Mutating a minibinder against an SGNH/GDSL hydrolase

The target was an SGNH/GDSL hydrolase family protein from Bacilli.

Target sequence: MEALQTKLQLKHKIYNRGIRAMTTADELAHMDTLIFELQPSILFLQIGANDMSFNLPEETMMHNYDQIMTLIANKLPNTQVYIMAYYPINTVADFNPTDDPHPNVAQHRTNAMTMAANIKVKALATKHNFDFIDLNAGLTDTAGNLKKTLTFDGLHPLPAGYDIIFNNMLPYLK

Starting binder sequence: DRRILLLDESIDYDANTEVSLYYDEEKNISSMYKVDEDGEENLIKEMKAPIEEAYLEAIEYIMYKGFDLYIFSL

Modelled complex:
């Protein structure tokens, strides 16, 4: 026996499955590989912002999300599921400091749509006995827009924005 | 072991990242590995900390800080 040898023990596996441009339909089609084969202890889920950005029908988005939650409830009975409120956006500030074409806020998505969607997603989460959580404290200015300094295009948080979101997430990381 | 899954589609780039967190009880050392596309684990950080404290560091890393390069490449 090697008396001085110390054995590393795997304690956690942590996955970020955020994928660019993924819609609720895309998520629903790939849930086995994205979620179910991992069998997570805790799942933080936000999906549907791209549906809004692509101007896809809200009714279709909510139908898909309901099916996503149904499958999660059936296939992950021991998982702590947190359904996340969508992040706010900024549609009023200019994020192109030059004439250079840089991605702007998607022309179809508004904070009013986001607020309406949050209400419906919360109702879906409640229907499935999932916790709906809002991690957005500190992200908005007094007008309710995502702070200009926390985003590069009005839609996507910068590292400083994710620091705020992470700090709001701490009570749920137990 | 414990598996935590973050699925935040608001990111403008593919996160698709896996981190393994190990603990050496005798030395009180936690070590954090990123899994590459070939399944090889590559050490990111060692921390003289209990697993509970190191776990929070790993979550913060994977949430966004591990993708700072994507911001500069955009």
């Amino acid at each position: 026996m090697e008396a001085l040898q110390t054995k590393l023990q795997l304690k956690h596996k942590i996955y970020n499955r955020g994928i660019r441009a993924m819609t609720t339909a895309d998520e629903l089609a790939h849930m086995d590989t994205l979620i179910f084969e991992l069998q997570p202890s805790i799942l933080f889920l936000q999906i549907g912002a791209n549906d809004m950005s692509f101007n896809l029908p809200e009714e279709t988005m909510m139908h898909n999300y309901d099916q996503i939650m149904t499958l999660i409830a059936n296939k992950l009975p021991n998982t702590q599921v947190y359904i996340m409120a969508y992040y706010p956006i900024n549609t009023v500030a200019d994020f192109n400091p030059t004439d250079d074409p840089h991605p702007n806020v998607a022309q179809h998505r508004t904070n009013a749509m986001t607020m309406a969607a949050n209400i419906k997603v919360k109702a879906l989460a409640t229907k499935h006995n999932f916790d709906f959580i809002d991690l957005n404290a500190g992200l908005t200015d007094t007008a309710g827009n995502l702070k200009k300094t926390l985003t590069f295009d009005g839609l996507h948080p910068l590292p400083a924005g994710y620091d705020i979101i992470f700090n709001n997430m701490l009570p749920y990381l137990k | 072991d414990r598996r935590i899954l973050l699925l935040d589609e608001s990111i403008d780039y593919d996160a698709n990242t896996e981190v393994s967190l190990y603990y050496d009880e005798e030395k009180n050392i936690s070590s954090m590995y990123k899994v590459d596309e070939d399944g090889e684990e590559n050490l990111i950080k060692e921390m003289k900390a209990p697993i509970e404290e190191a776990y929070l560091e790993a979550i913060e890393y994977i949430m966004y800080k591990g993708f700072d390069l994507y911001i500069f490449s955009l």

Every structure and outcome here reflects a computed view of the interface, not a laboratory measurement.

The first candidate, I62Q, was predicted to perform far worse against the target than the starting design, which remained the reference, the best design so far. In the binder's helix, I62 had rested against target I14, Y15 and N16. With glutamine, the binder could not be placed reliably, suggesting that this patch prefers a nonpolar partner.

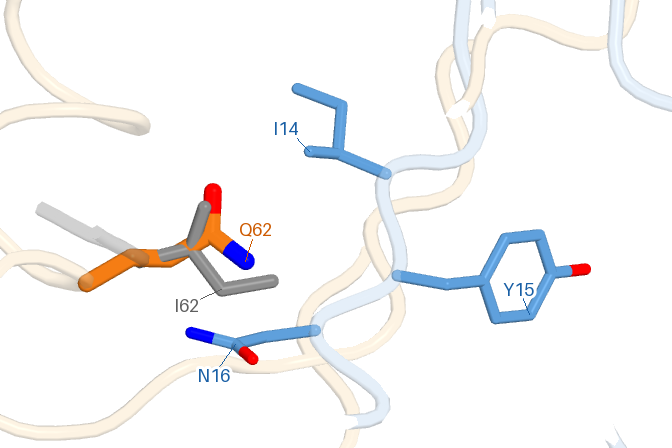
I62Q overlaid on the earlier pose near target I14, Y15 and N16, with the old side chain gray, the new one orange and target residues blue. Each close-up shows one of several predicted models, with close polar atoms joined by dashes; the text goes by what most predictions agree on, which may be fewer bonds.

The N16E variant was also predicted to perform far worse than the reference. The binder's loop residue N16 had made backbone hydrogen bonds with target N16 and G18 and bonded to target R17. Glutamate only grazed target N16, perhaps because it favored a different loop shape.

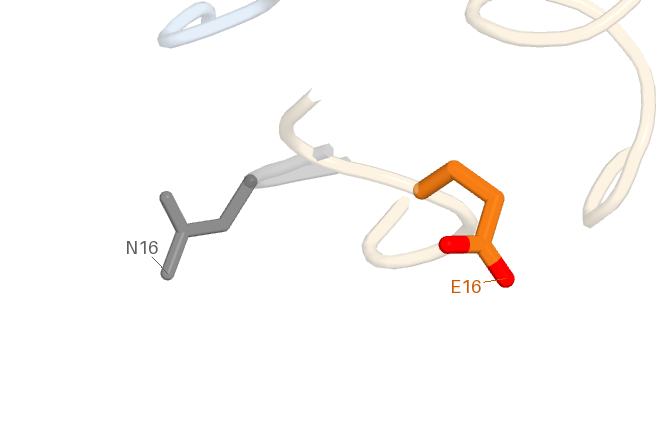
N16E, with the old binder overlaid on the new pose and no target residue near enough to draw.

Following E9H, the binder was expected to bind more tightly, and it became the reference. In the loop after the first strand, glutamate had contacted target Q46, I47, A49 and N50. Histidine kept backbone bonds to Q46 and N50, settled against target G18, I19, M22 and I47, and hydrogen-bonded to target E27 and the I19 backbone. A ring that can donate a hydrogen bond probably suits the acidic E27 better than another acid does.

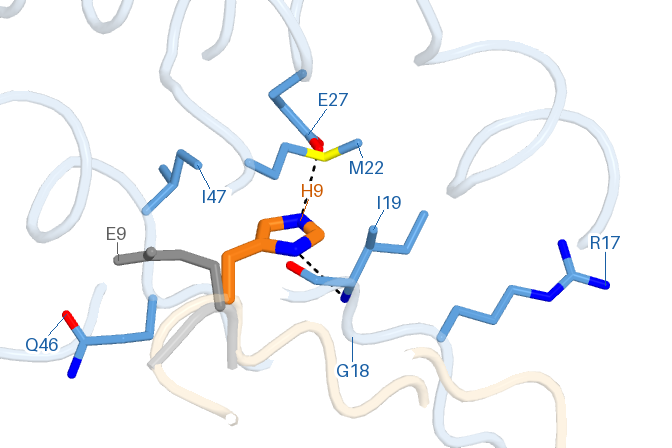
E9H among target R17, G18, I19, M22, E27, Q46 and I47.

The form carrying I4Y and Y64N was predicted to perform far worse than the reference. On the first strand, I4 had paired its backbone with target K13 and Y15 while nestling among target I14, I42, F44 and L173. Tyrosine paired with target S41 and I42 instead, and the binder shifted, possibly for lack of room. In the helix, N64 kept a bond to target D163 but lost packing against P159, Y162 and F166, so either mutation could have been responsible.

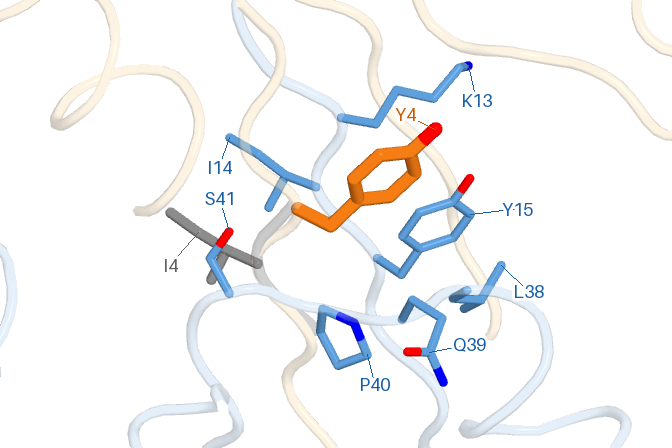
I4Y near target K13, I14, Y15 and L38 to S41.

The D14L variant was modelled as performing worse than the reference. This loop aspartate had formed a salt bridge with target R20 and a hydrogen bond to its backbone. Leucine leaned on target I19, apparently a poor exchange for those polar bonds.

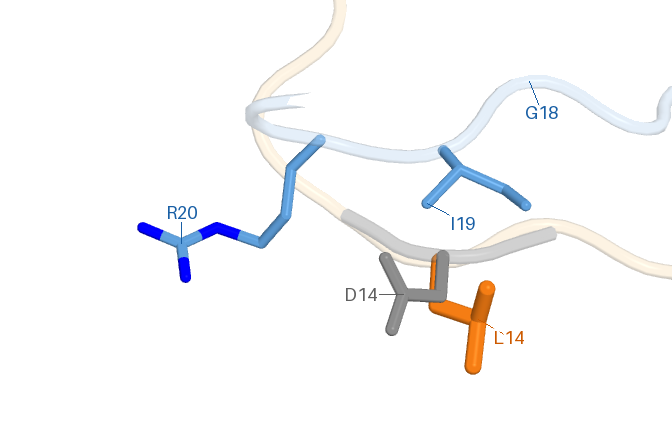
D14L beside target G18, I19 and R20.

Following L7W and E25A, the binder was expected to bind far less tightly than the reference. No dependable placement emerged. On the first strand, L7 had fitted against target R17, I35 and L45, whereas loop residue E25 only brushed target Q9 and K11. Tryptophan's bulk seems the likelier cause, though the mutations were not separated.

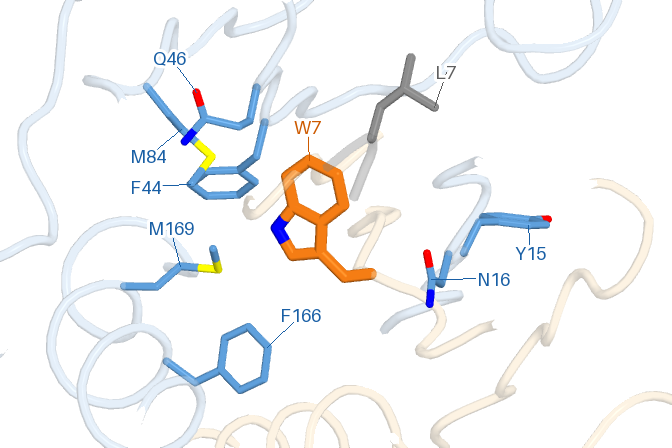
L7W overlaid on the earlier pose, with target Y15, N16, F44, Q46, M84, F166 and M169.

The H9Y form was predicted to perform far worse than the reference. Histidine had combined packing with bonds to target I19 and E27, but the tyrosine candidate had no trustworthy pose. Histidine's smaller size and ring nitrogens may matter more than aromatic character alone.

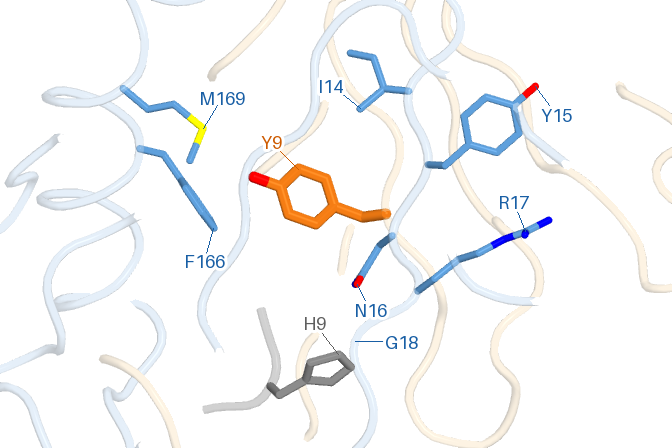
H9Y overlaid on the earlier pose, with target I14 to G18, F166 and M169.

The N16K variant performed far worse than the reference in the prediction. Binder N16 now only skimmed target N16 and R17, and lysine found no lasting partner, so direct contacts explain little. Since both charges fared badly here, asparagine may help shape the loop.

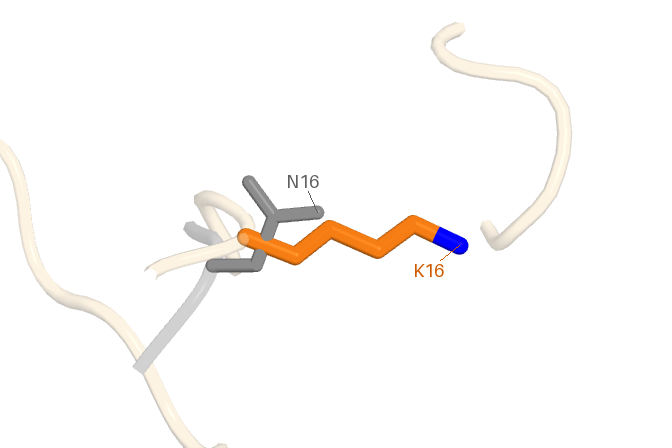
N16K, with the old binder overlaid on the new pose and no target residue near enough to draw.

Following L5Y, L7K and Y23R, the binder was expected to bind far less tightly than the reference. Both leucines had paired their backbones with the target strand spanning I42 to Q46 and covered the largely nonpolar surface around target I35. Their replacements lost steady contact and the binder moved, while R23 on the second strand kept tyrosine's contacts with target Q9 and K11. This points toward the added bulk and charge on the first strand.

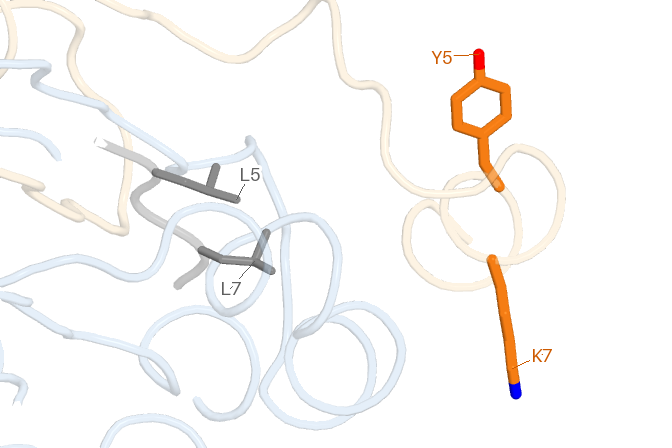
L5Y and L7K, with the old binder overlaid on the new pose and no target residue near enough to draw.

The form with D12P and Y23E was predicted to perform better and became the reference. Loop residue P12 lay against target F152 and H156, as aspartate had, and E23 retained the backbone bond to target Q9 and packing against K11. Elsewhere, binder D24 reached target K7 and binder I71 reached target F152. Proline may have stiffened the loop, and glutamate may have complemented the nearby lysine, but neither can be credited alone.

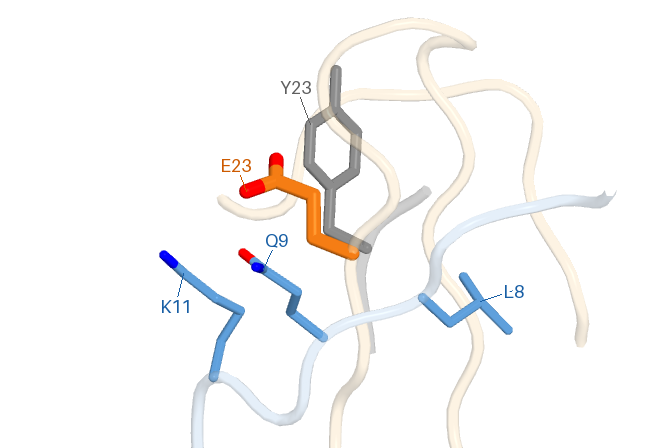
Y23E near target L8, Q9 and K11.

The variant with R2T and R3E was predicted to perform worse than the reference. Both positions, at the start of the first strand, kept their backbone pairing. However, the hydrogen bonds from R2 to the target L173 backbone and from R3 to the target L38 backbone disappeared. Either loss might have contributed.

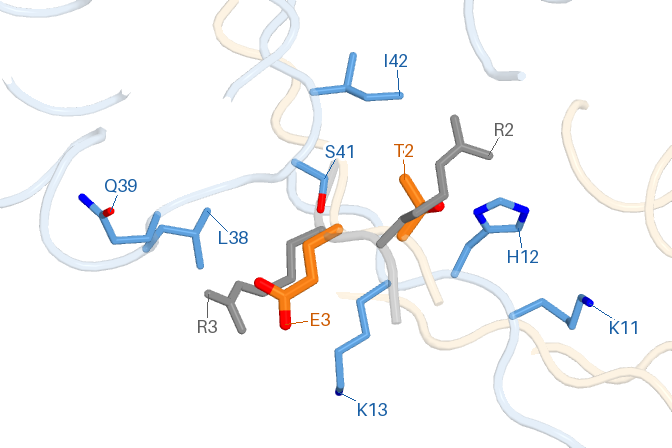
R2T and R3E with target K11, H12, K13, L38, Q39, S41 and I42.

Following S20D and F72N, the binder was expected to bind less tightly than the reference. On the second strand, D20 replaced serine's hydrogen bond to target K13 with salt bridges to K11 and K13. In the helix, N72 gave up phenylalanine's packing against target P159. Exposed salt bridges often add little, and these may not have offset the lost nonpolar contact.

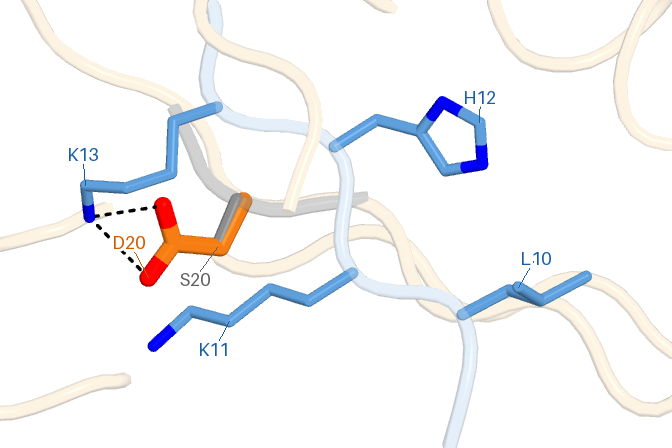
S20D beside target L10, K11, H12 and K13.

The M63A form was computed to perform far worse than the reference. From the helix, methionine had spanned target N16 and F166, while alanine reached only F166. The shorter side chain probably left a gap in the interface.

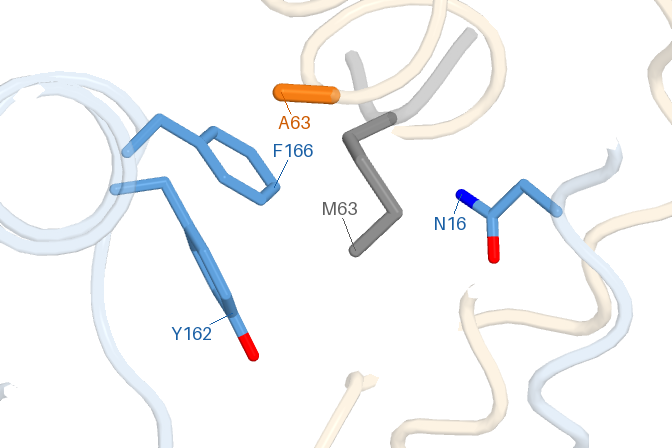
M63A near target N16, Y162 and F166.

The variant with L5M and I29P was predicted to perform worse than the reference. Methionine kept most of leucine's contacts but lost target Y15. Binder I29 had scarcely reached target L8, and proline made no stable contact. Proline lacks a backbone hydrogen bond donor and may have disturbed the third strand, so the cause remained uncertain.

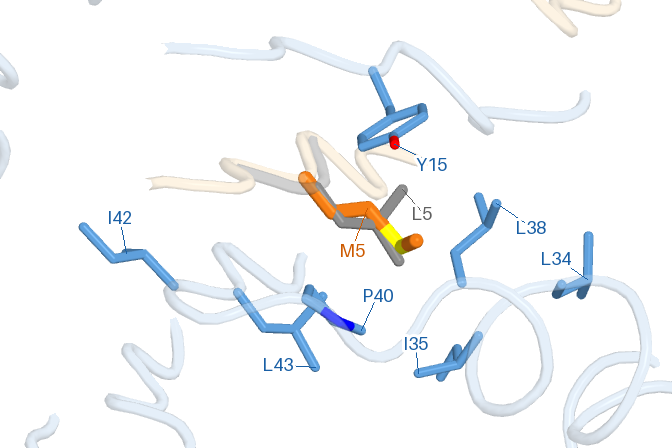
L5M among target Y15, L34, I35, L38, P40, I42 and L43.

Following R3E, E60K and Y64H, the binder was expected to bind more tightly, and all three mutations entered the reference. In the helix, E60 had sat near the similarly charged target D163, whereas K60 lay along target F166 and hydrogen-bonded to N167. H64 kept contact with target P159 and D163 but not Y162 or F166. E3 preserved its strand pairing and added contact with target K13. Relief of charge repulsion is a plausible explanation, although E60K was not tested alone.

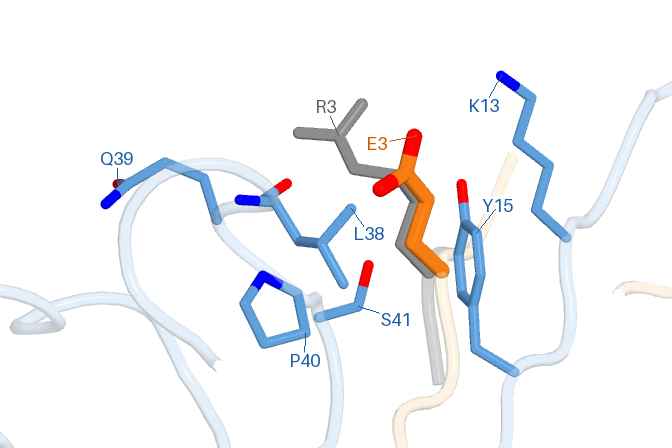
R3E near target K13, Y15 and L38 to S41.

The D8E form was predicted to perform far worse than the reference. At the end of the first strand, both acids hydrogen-bonded to target Y87 and Y162, although glutamate lost packing against target Q46. That small difference does not explain so large a drop; the extra carbon may have strained the fit.

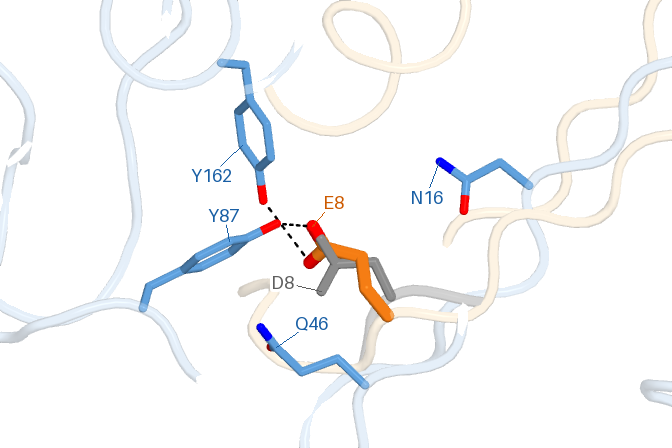
D8E with target N16, Q46, Y87 and Y162.

The L5F variant was modelled as performing far worse than the reference. Phenylalanine retained all of leucine's contacts and added target L34, which binder L7 lost. The contacts offer no clear cause, though the ring may have crowded the site.

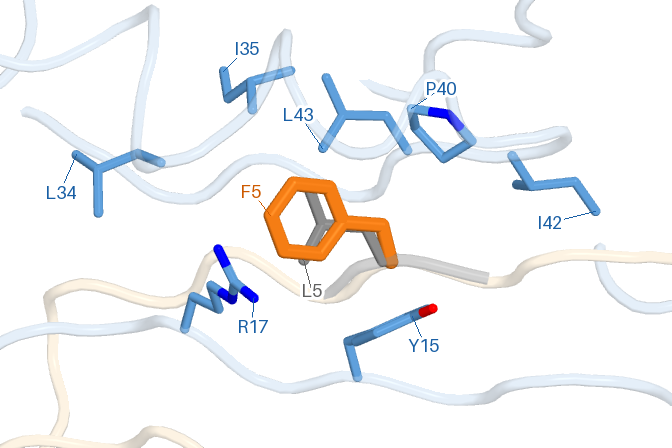
L5F among target Y15, R17, L34, I35, P40, I42 and L43.

Following Y55I, the binder was expected to bind about as tightly as the reference, which was kept. Isoleucine at this helix position lost tyrosine's hydrogen bond and packing with target H12 but still touched target L173, suggesting that this link to H12 was dispensable.

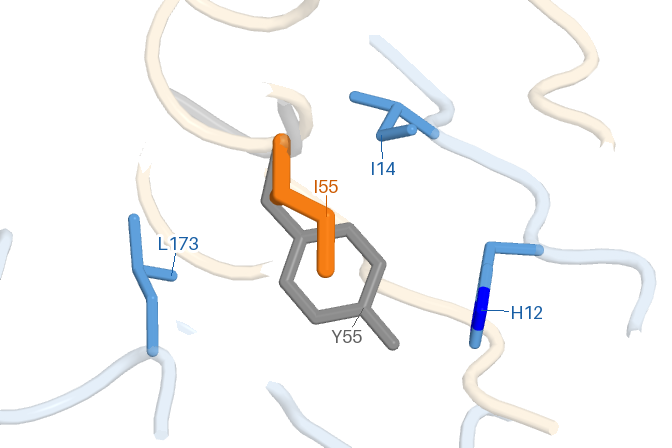
Y55I near target H12, I14 and L173.

The best design overall carried R3E, E9H, D12P, Y23E, E60K and Y64H. It was predicted to perform far better than the starting design, with a confidently modelled interface.

Final binder sequence: DREILLLDHSIPYDANTEVSLYEDEEKNISSMYKVDEDGEENLIKEMKAPIEEAYLEAIKYIMHKGFDLYIFSL

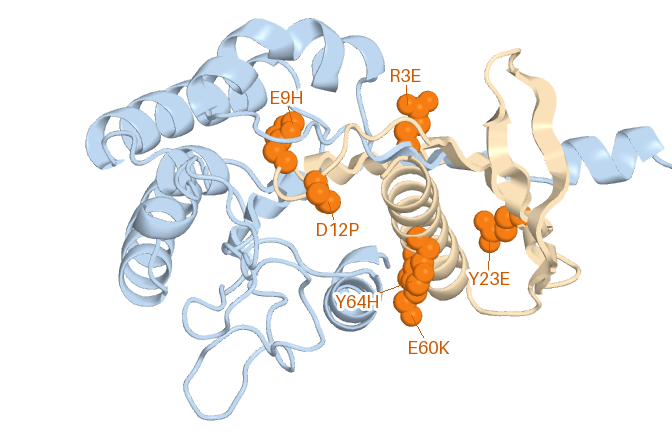
The final complex, with the target pale blue, the binder pale orange and side chains changed from the start as orange spheres.

The predictions favor a binder whose first strand pairs with target K13 to R17 on one side and S41 to Q46 on the other. That strand did best with medium-sized aliphatic side chains at I4, L5 and L7, followed by a short acid at D8 facing target Y87 and Y162. In the adjoining binder loop, the predictions favor histidine at position 9, the only gain traced to a single mutation, along with aspartate at 14 and asparagine at 16. In the helix, they favor substantial nonpolar side chains at I62 and M63. Binder P12 with E23, and E3 with K60 and H64, are supported only as groups.

The predictions argue against large rings or charge at the first strand's aliphatic positions, a longer acid at 8, tyrosine at 9, either charge at 16, and a polar side chain at 62 or a small one at 63. An acid beside target D163 is probably also best avoided.